The target is a chorismate mutase from Actinomycetes, with the sequence: MQIADKVAAAKFGTTQPIDDPVREQQILNDVAAKAAGLGLDPATTVRFFRDQIEANKVVQRGLYARWTAHPEEQPTVRPDLATEVRPIIDRLNAGLLDQFAATVAVRASHTCDLRLVITTRVVDLRRHLDRLHQRALVEAVQSVCG

The starting design is a 72-residue minibinder: MSKKEKKEELEEERDLKRLYYIKVGIAFGNAIIGLAIAGDLKELKEVIKMAKKFLKEMKKEMKEIEKKLAKL

Computed backbone of the complex, before any changes:
């Protein structure tokens, strides 16, 4: 019984690392190479995608806090990230890079923040997000202008 | 409205749509990763479906604007 409890605790503490610097660096290296091929400044583009990674960590920290308080809410089945998630993330990131390259002047404009507010044709993603995801989104958008 | 003014209006529309696509693309990416880690498979599948639709609509809308600009 103590062995089973120790195995469960070890799995909880090690099964979902928030920081994954090897994987994070691989993502940022790929972003830097693609940015250079698009004529973007790799350092600025890497900073933008670093901010996206950090926003996702806000969600992860909130989930770990939730599961610490309510261990019964921990998921028992998780998707295969490589086959179910990564293809759509790669498509979204490719689209983001294309738009980043096409908007250098607009994003540098002093009116960029106002224009972001004016863009009102938002898919109603809010009904699929809880407050933790919404907070992470606010932080993630802060680096679009600049 | 002059041809120059029509072009400037379309270019502003294009800029706003591009910023919109950046904003919404960020939202989809964050939501998908967060839902996947949370193990919320039902919502994850729904949001992935929405993201695929968004990418198709983005491609279509940008093509239409560029076609209009090419005529001016």
């Amino acid at each position: 019984m103590q062995i089973a409890d120790k195995v469960a605790a070890a799995k909880f503490g090690t099964t979902q690392p928030i920081d994954d610097p090897v994987r994070e660096q691989q993502i940022l290296n790929d972003v830097a190479a693609k940015a250079a091929g698009l004529g973007l400044d790799p350092a600025t583009t890497v900073r933008f995608f670093r901010d996206q990674i950090e926003a996702n960590k806000v969600v992860q920290r909130g989930l770990y806090a939730r599961w610490t308080a309510h261990p019964e809410e921990q998921p028992t089945v998780r998707p295969d990230l490589a086959t179910e998630v990564r293809p759509i993330i790669d498509r979204l990131n490719a689209g983001l890079l294309d738009q980043f390259a096409a908007t250098v002047a607009v994003r540098a404009s002093h009116t960029c923040d106002l224009r972001l507010v004016i863009t009102t044709r938002v898919v109603d993603l809010r009904r699929h997000l809880d407050r933790l995801h919404q907070r992470a989104l606010v932080e993630a958008v802060q680096s679009v202008c600049g | 409205m002059s041809k120059k003014e029509k072009k400037e209006e379309l270019e502003e529309e294009r800029d706003l749509k591009r910023l919109y696509y950046i904003k919404v693309g960020i939202a989809f990416g964050n939501a998908i990763i967060g839902l996947a880690i949370a193990g919320d498979l039902k919502e994850l599948k729904e949001v992935i479906k929405m993201a695929k639709k968004f990418l198709k609509e983005m491609k279509k809308e940008m093509k239409e604007i560029e076609k209009k600009l090419a005529k001016l």

The site is mostly helical. The target offers hydrophobic side chains, including I88, L92, L96, L116 and L137, alongside polar Q99 and T119 and the arginines R91, R115 and R127. The binder lays its first helix across this surface, and its second helix adds further contacts. All structures and binding outcomes here are computational predictions, and none is measured experimentally.

The first candidate, G25M/F28Y, changes the binder's first helix, where G25 grazes the target's L92 and L96, and F28 rests on its L92, V123 and L125. The modelled interface improves, and this becomes the parent sequence, on which candidates are built. M25 lies against target L92, G95, L96 and Q99, while Y28 keeps L92 and L125. Methionine plausibly fills space that glycine leaves empty, although the two mutations are not tested separately.

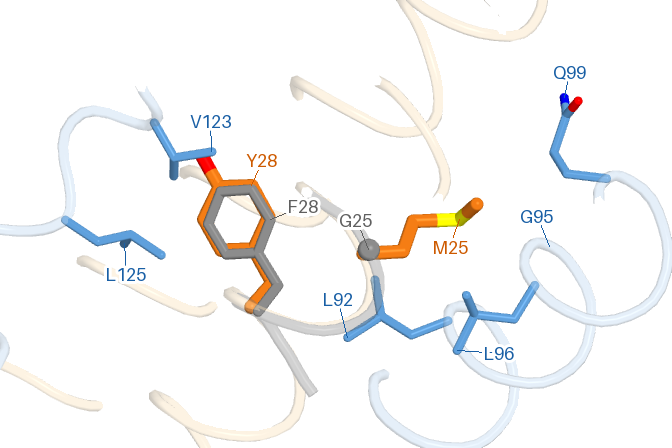
G25M/F28Y, with old side chains in gray, new ones in orange, and target residues including L92, L96, Q99 and L125 in blue. Only one of the repeated predictions is pictured each time, with dashes for its possible hydrogen bonds; only those that persist from model to model count as bonds in the text.

Y20T/G34N replaces a tyrosine lying against target T119 and R121 and a glycine near target V59, L63 and H133. The predicted effect is neutral, so the parent sequence stays. T20 keeps both partners, and N34 meets V59 and forms a backbone hydrogen bond with H133, but the added contacts bring no evident advantage.

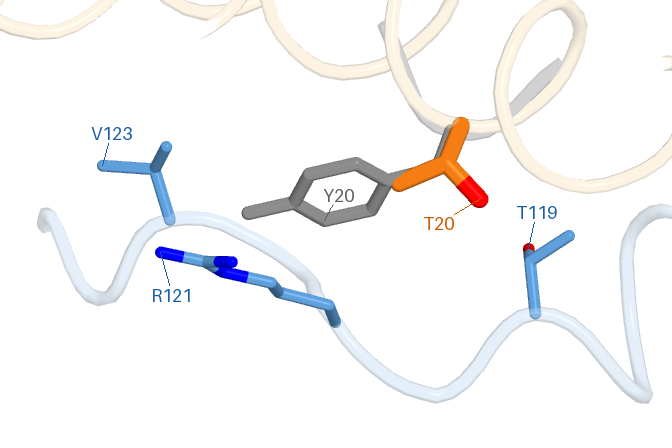
Y20T beside target T119, R121 and V123.

In Y28V/K52F, the binder gives up a ring resting on target L92 and L125 and a second-helix lysine that skims target I88 and R91. By the model, the candidate is about as likely to bind, and it is set aside. V28 loses L92 while F52 settles against I88 and R91, so a loss and a gain may cancel.

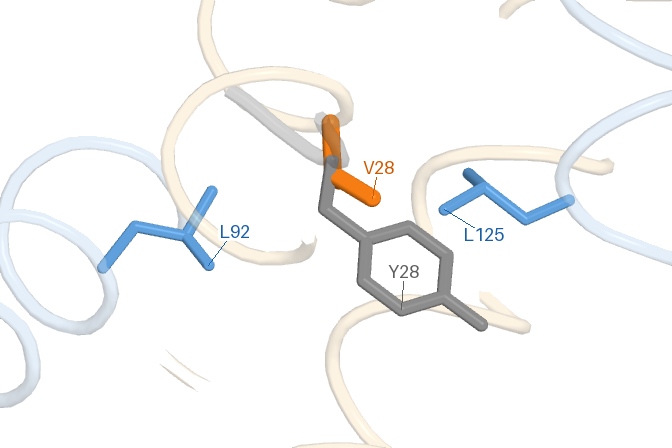
Y28V with target L92 and L125.

K52D changes the same lightly engaged lysine alone, reversing its charge. The modelled interaction is essentially unchanged, and the lysine stays. D52 forms a salt bridge with target R91, but pairing charges may barely repay the cost of drawing them out of water.

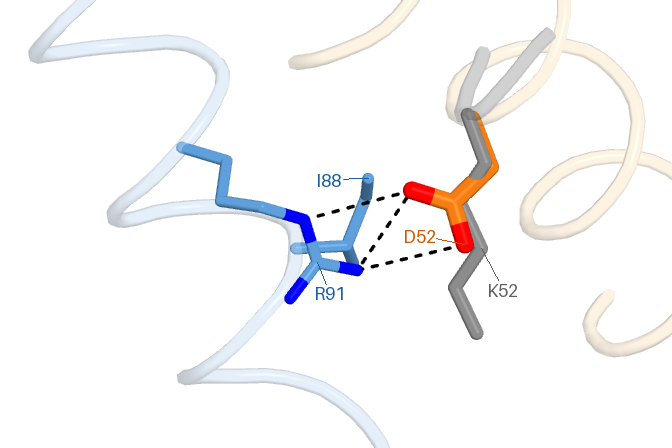
K52D next to target I88 and R91.

E12K/V24I alters a glutamate paired with target R115 and a valine touching target V123. Predicted binding holds level, and neither mutation is kept. K12 has no steady partner, and I24 contacts target R121 instead. The salt bridge to R115 appears dispensable in this setting.

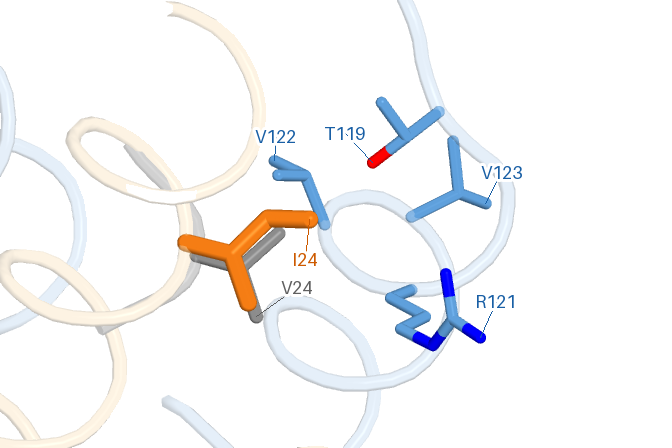
V24I among target T119, R121, V122 and V123.

Y20M returns to the tyrosine on target T119 and R121. The candidate is expected to bind about as well as the parent sequence, which is retained. M20 makes no lasting contact, suggesting, as Y20T does, that the ring contributes little at this stage.

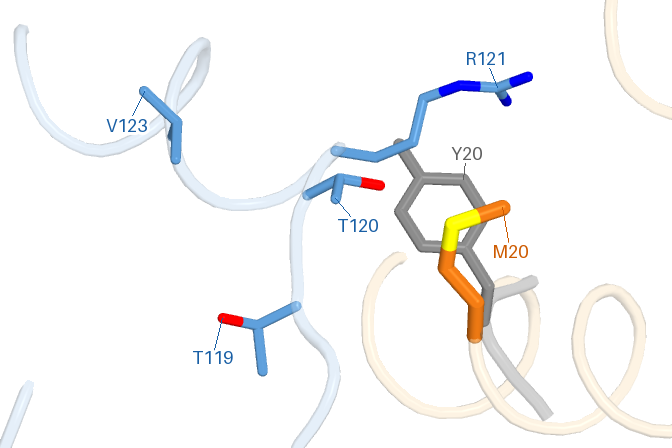
Y20M near target T119, T120, R121 and V123.

V24M/M50E exchanges the valine on target V123 and a second-helix methionine that brushes target D124, L125 and H128. The predicted effect is positive, and both mutations enter the parent sequence. Yet M24 only grazes target V122, and E50 only L125. Elsewhere, binder I26 and N30 gain target Q52 and V59 while other packing is lost, so the contacts offer no clear explanation.

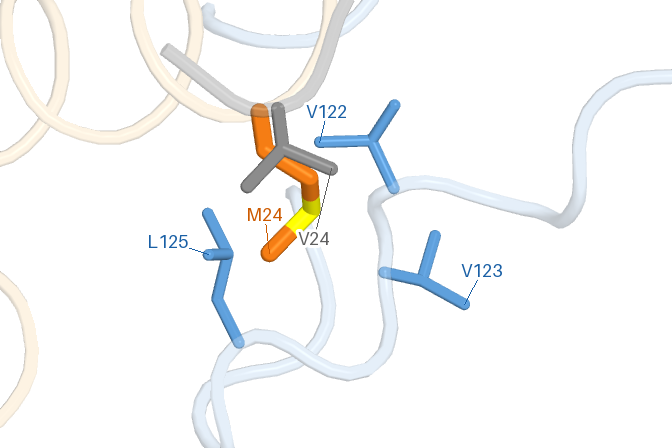
V24M with target V122, V123 and L125.

I33M/L55G involves both helices: I33 sits against target D5, N56 and I89, and L55 against target R91 and L92. The modelled interface deteriorates, and the pair is discarded. M33 makes only glancing contacts and G55 no steady ones. Lost packing is a likely cause, and glycine may also loosen the helix, but neither mutation can be blamed alone.

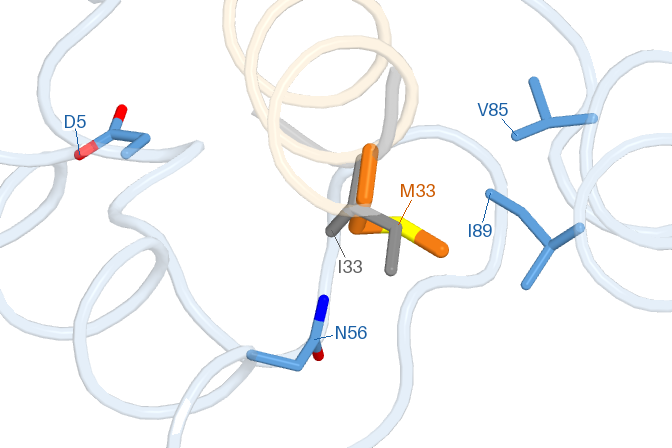
I33M amid target D5, N56, V85 and I89.

I22T/K23R changes neighbours in the first helix. I22 rests on target L96 and Q99, while K23 lies along target L116 and T119, hydrogen bonding to T119 and the L116 backbone. This candidate is expected to be a much weaker binder and is dropped. T22 scarcely reaches its partners, and R23 trades those hydrogen bonds for one to target T120, though it contacts L116, L137 and V141. Either reduced hydrophobic packing or altered hydrogen bonding could be responsible.

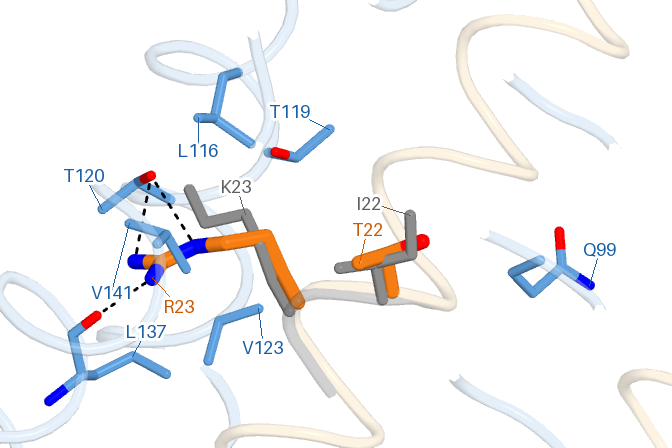
I22T/K23R with target residues including Q99, L116, T119 and T120.

M62F puts a ring in place of a second-helix methionine at the fringe of target Q99. The modelled interface neither improves nor deteriorates, and methionine remains. F62 is just as loosely engaged, probably too peripheral for its bulk to matter.

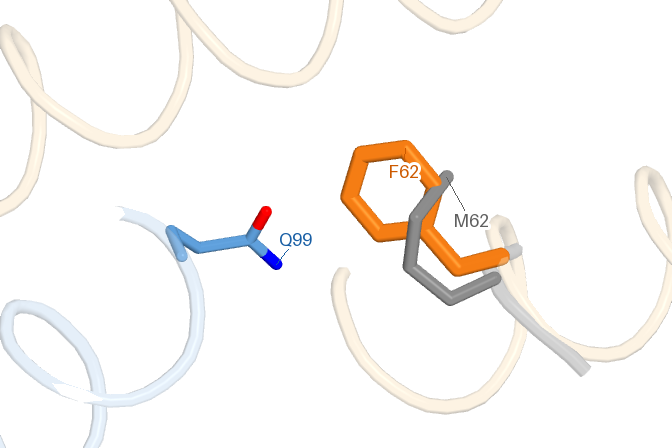
M62F near target Q99.

A27S adds a hydroxyl to a first-helix alanine that lightly touches target L125. The modelled interaction gets stronger, and the mutation joins the parent sequence. S27 lies against target R127 and hydrogen bonds to it, while binder Y20 gains a hydrogen bond to target R126. The benefit belongs to this single mutation, probably because serine offers the arginine an acceptor while taking little extra room.

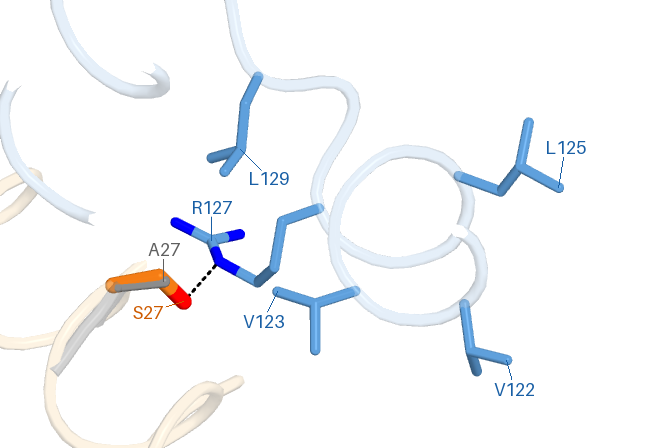
A27S among target V123, L125, R127 and L129.

I37E introduces a charge where isoleucine nestles against target Q60, L63 and W67 and makes a backbone hydrogen bond with R78. By the model, the candidate is far less likely to bind, so isoleucine stays. Of those partners, E37 keeps only Q60. A carboxylate is presumably a poor match for the nonpolar faces of leucine and tryptophan.

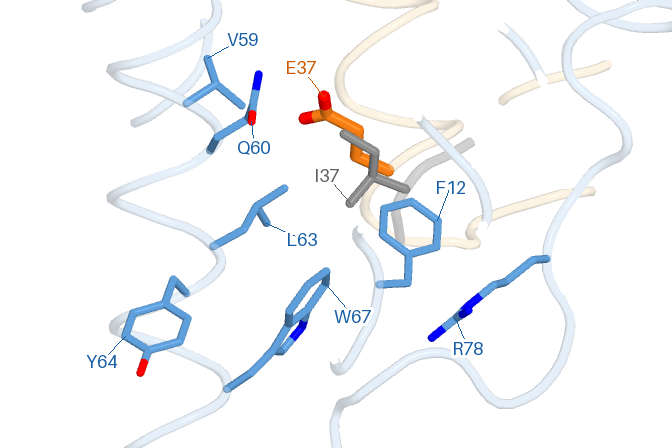
I37E with target residues including Q60, L63, W67 and R78.

E12R/K23R replaces the glutamate paired with target R115 and the lysine that now hydrogen bonds to target L116, T119 and T120 and touches V123, L137 and V141. The predicted effect is strongly negative, and the parent sequence stands. R12 finds no steady partner, and R23 retains only the bond to T120. Since a positive charge at binder position 12 is tolerated in E12K/V24I, suspicion falls on K23R, whose broad guanidinium group may not fit where lysine does. It is never tested alone, however.

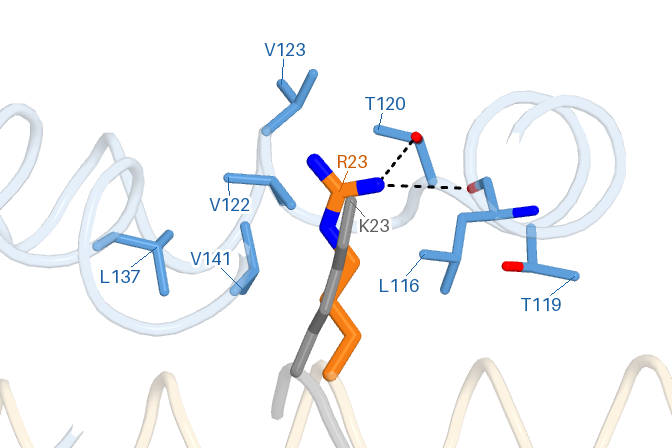
K23R surrounded by target L116, T119, T120, V123, L137 and V141.

M58P substitutes a second-helix methionine that leans on target Q99. Predicted binding is about the same, and the mutation is not adopted. P58 hardly reaches Q99. Proline usually disrupts helices, so its tolerance suggests that this stretch contributes little to the modelled interface.

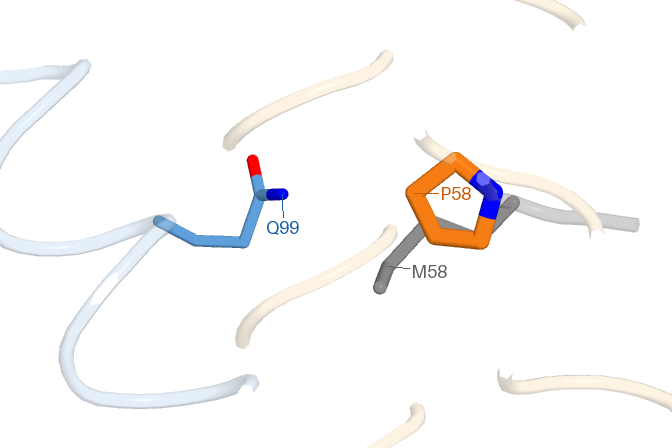
M58P beside target Q99.

In R18S/Y28R, the outgoing arginine hydrogen bonds to target Q99 and covers A102 and T103, and the tyrosine contacts target L92 and R127. The modelled interaction gets weaker, and both mutations are left behind. S18 keeps the hydrogen bond but loses the packing, while R28 still touches L92 but brings positive charge close to R127. Lost surface, repulsion or both may account for the decline.

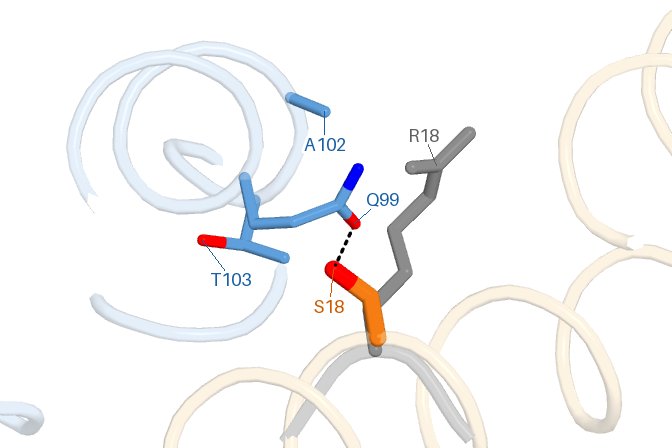
R18S with target Q99, A102 and T103.

E12Q/L55E changes the glutamate bridging to target R115 and the leucine on target R91 and L92. The candidate is less likely to bind, by the model, and is not kept. Q12 makes a backbone hydrogen bond with R115, and E55 forms a salt bridge with R91 but leaves L92. As with L55G, losing the leucine's packing is a plausible cause, though a second mutation clouds both comparisons.

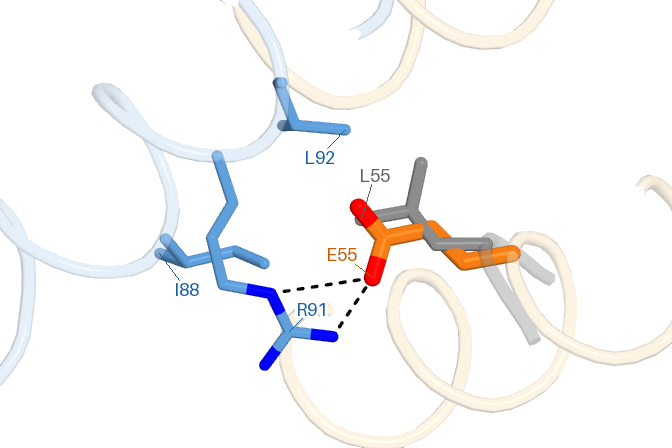
L55E beside target I88, R91 and L92.

The best design carries V24M/G25M/A27S/F28Y/M50E and is expected to be a much stronger binder than the starting design. Its sequence is: MSKKEKKEELEEERDLKRLYYIKMMISYGNAIIGLAIAGDLKELKEVIKEAKKFLKEMKKEMKEIEKKLAKL

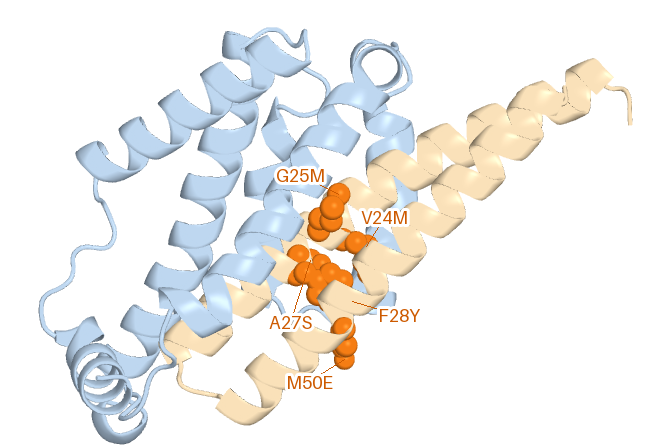
The final complex, with the target in pale blue, the binder in pale orange, and side chains that differ from the start as orange spheres.

The predictions favor a binder whose first helix carries most of the interface. They favor hydrophobic side chains at binder positions 22, 25 and 26 around target L96, and at 37 against target L63 and W67, supported from the second helix by L55 on target L92. The preferred polar residues are lysine at 23, bonding to target L116, T119 and T120, and serine at 27, bonding to target R127. In the final model, binder M24, Y28 and E50 also gather around R127, the last through a salt bridge.

Binder positions 52, 58 and 62 appear tolerant, and an added salt bridge does not by itself ensure a predicted gain. The clearest thing to avoid is a negative charge at binder position 37. With less certainty, because these mutations come in pairs, the predictions also disfavor arginine at 23 or 28, smaller polar residues at 18 or 22, and giving up the packing of I33 or L55.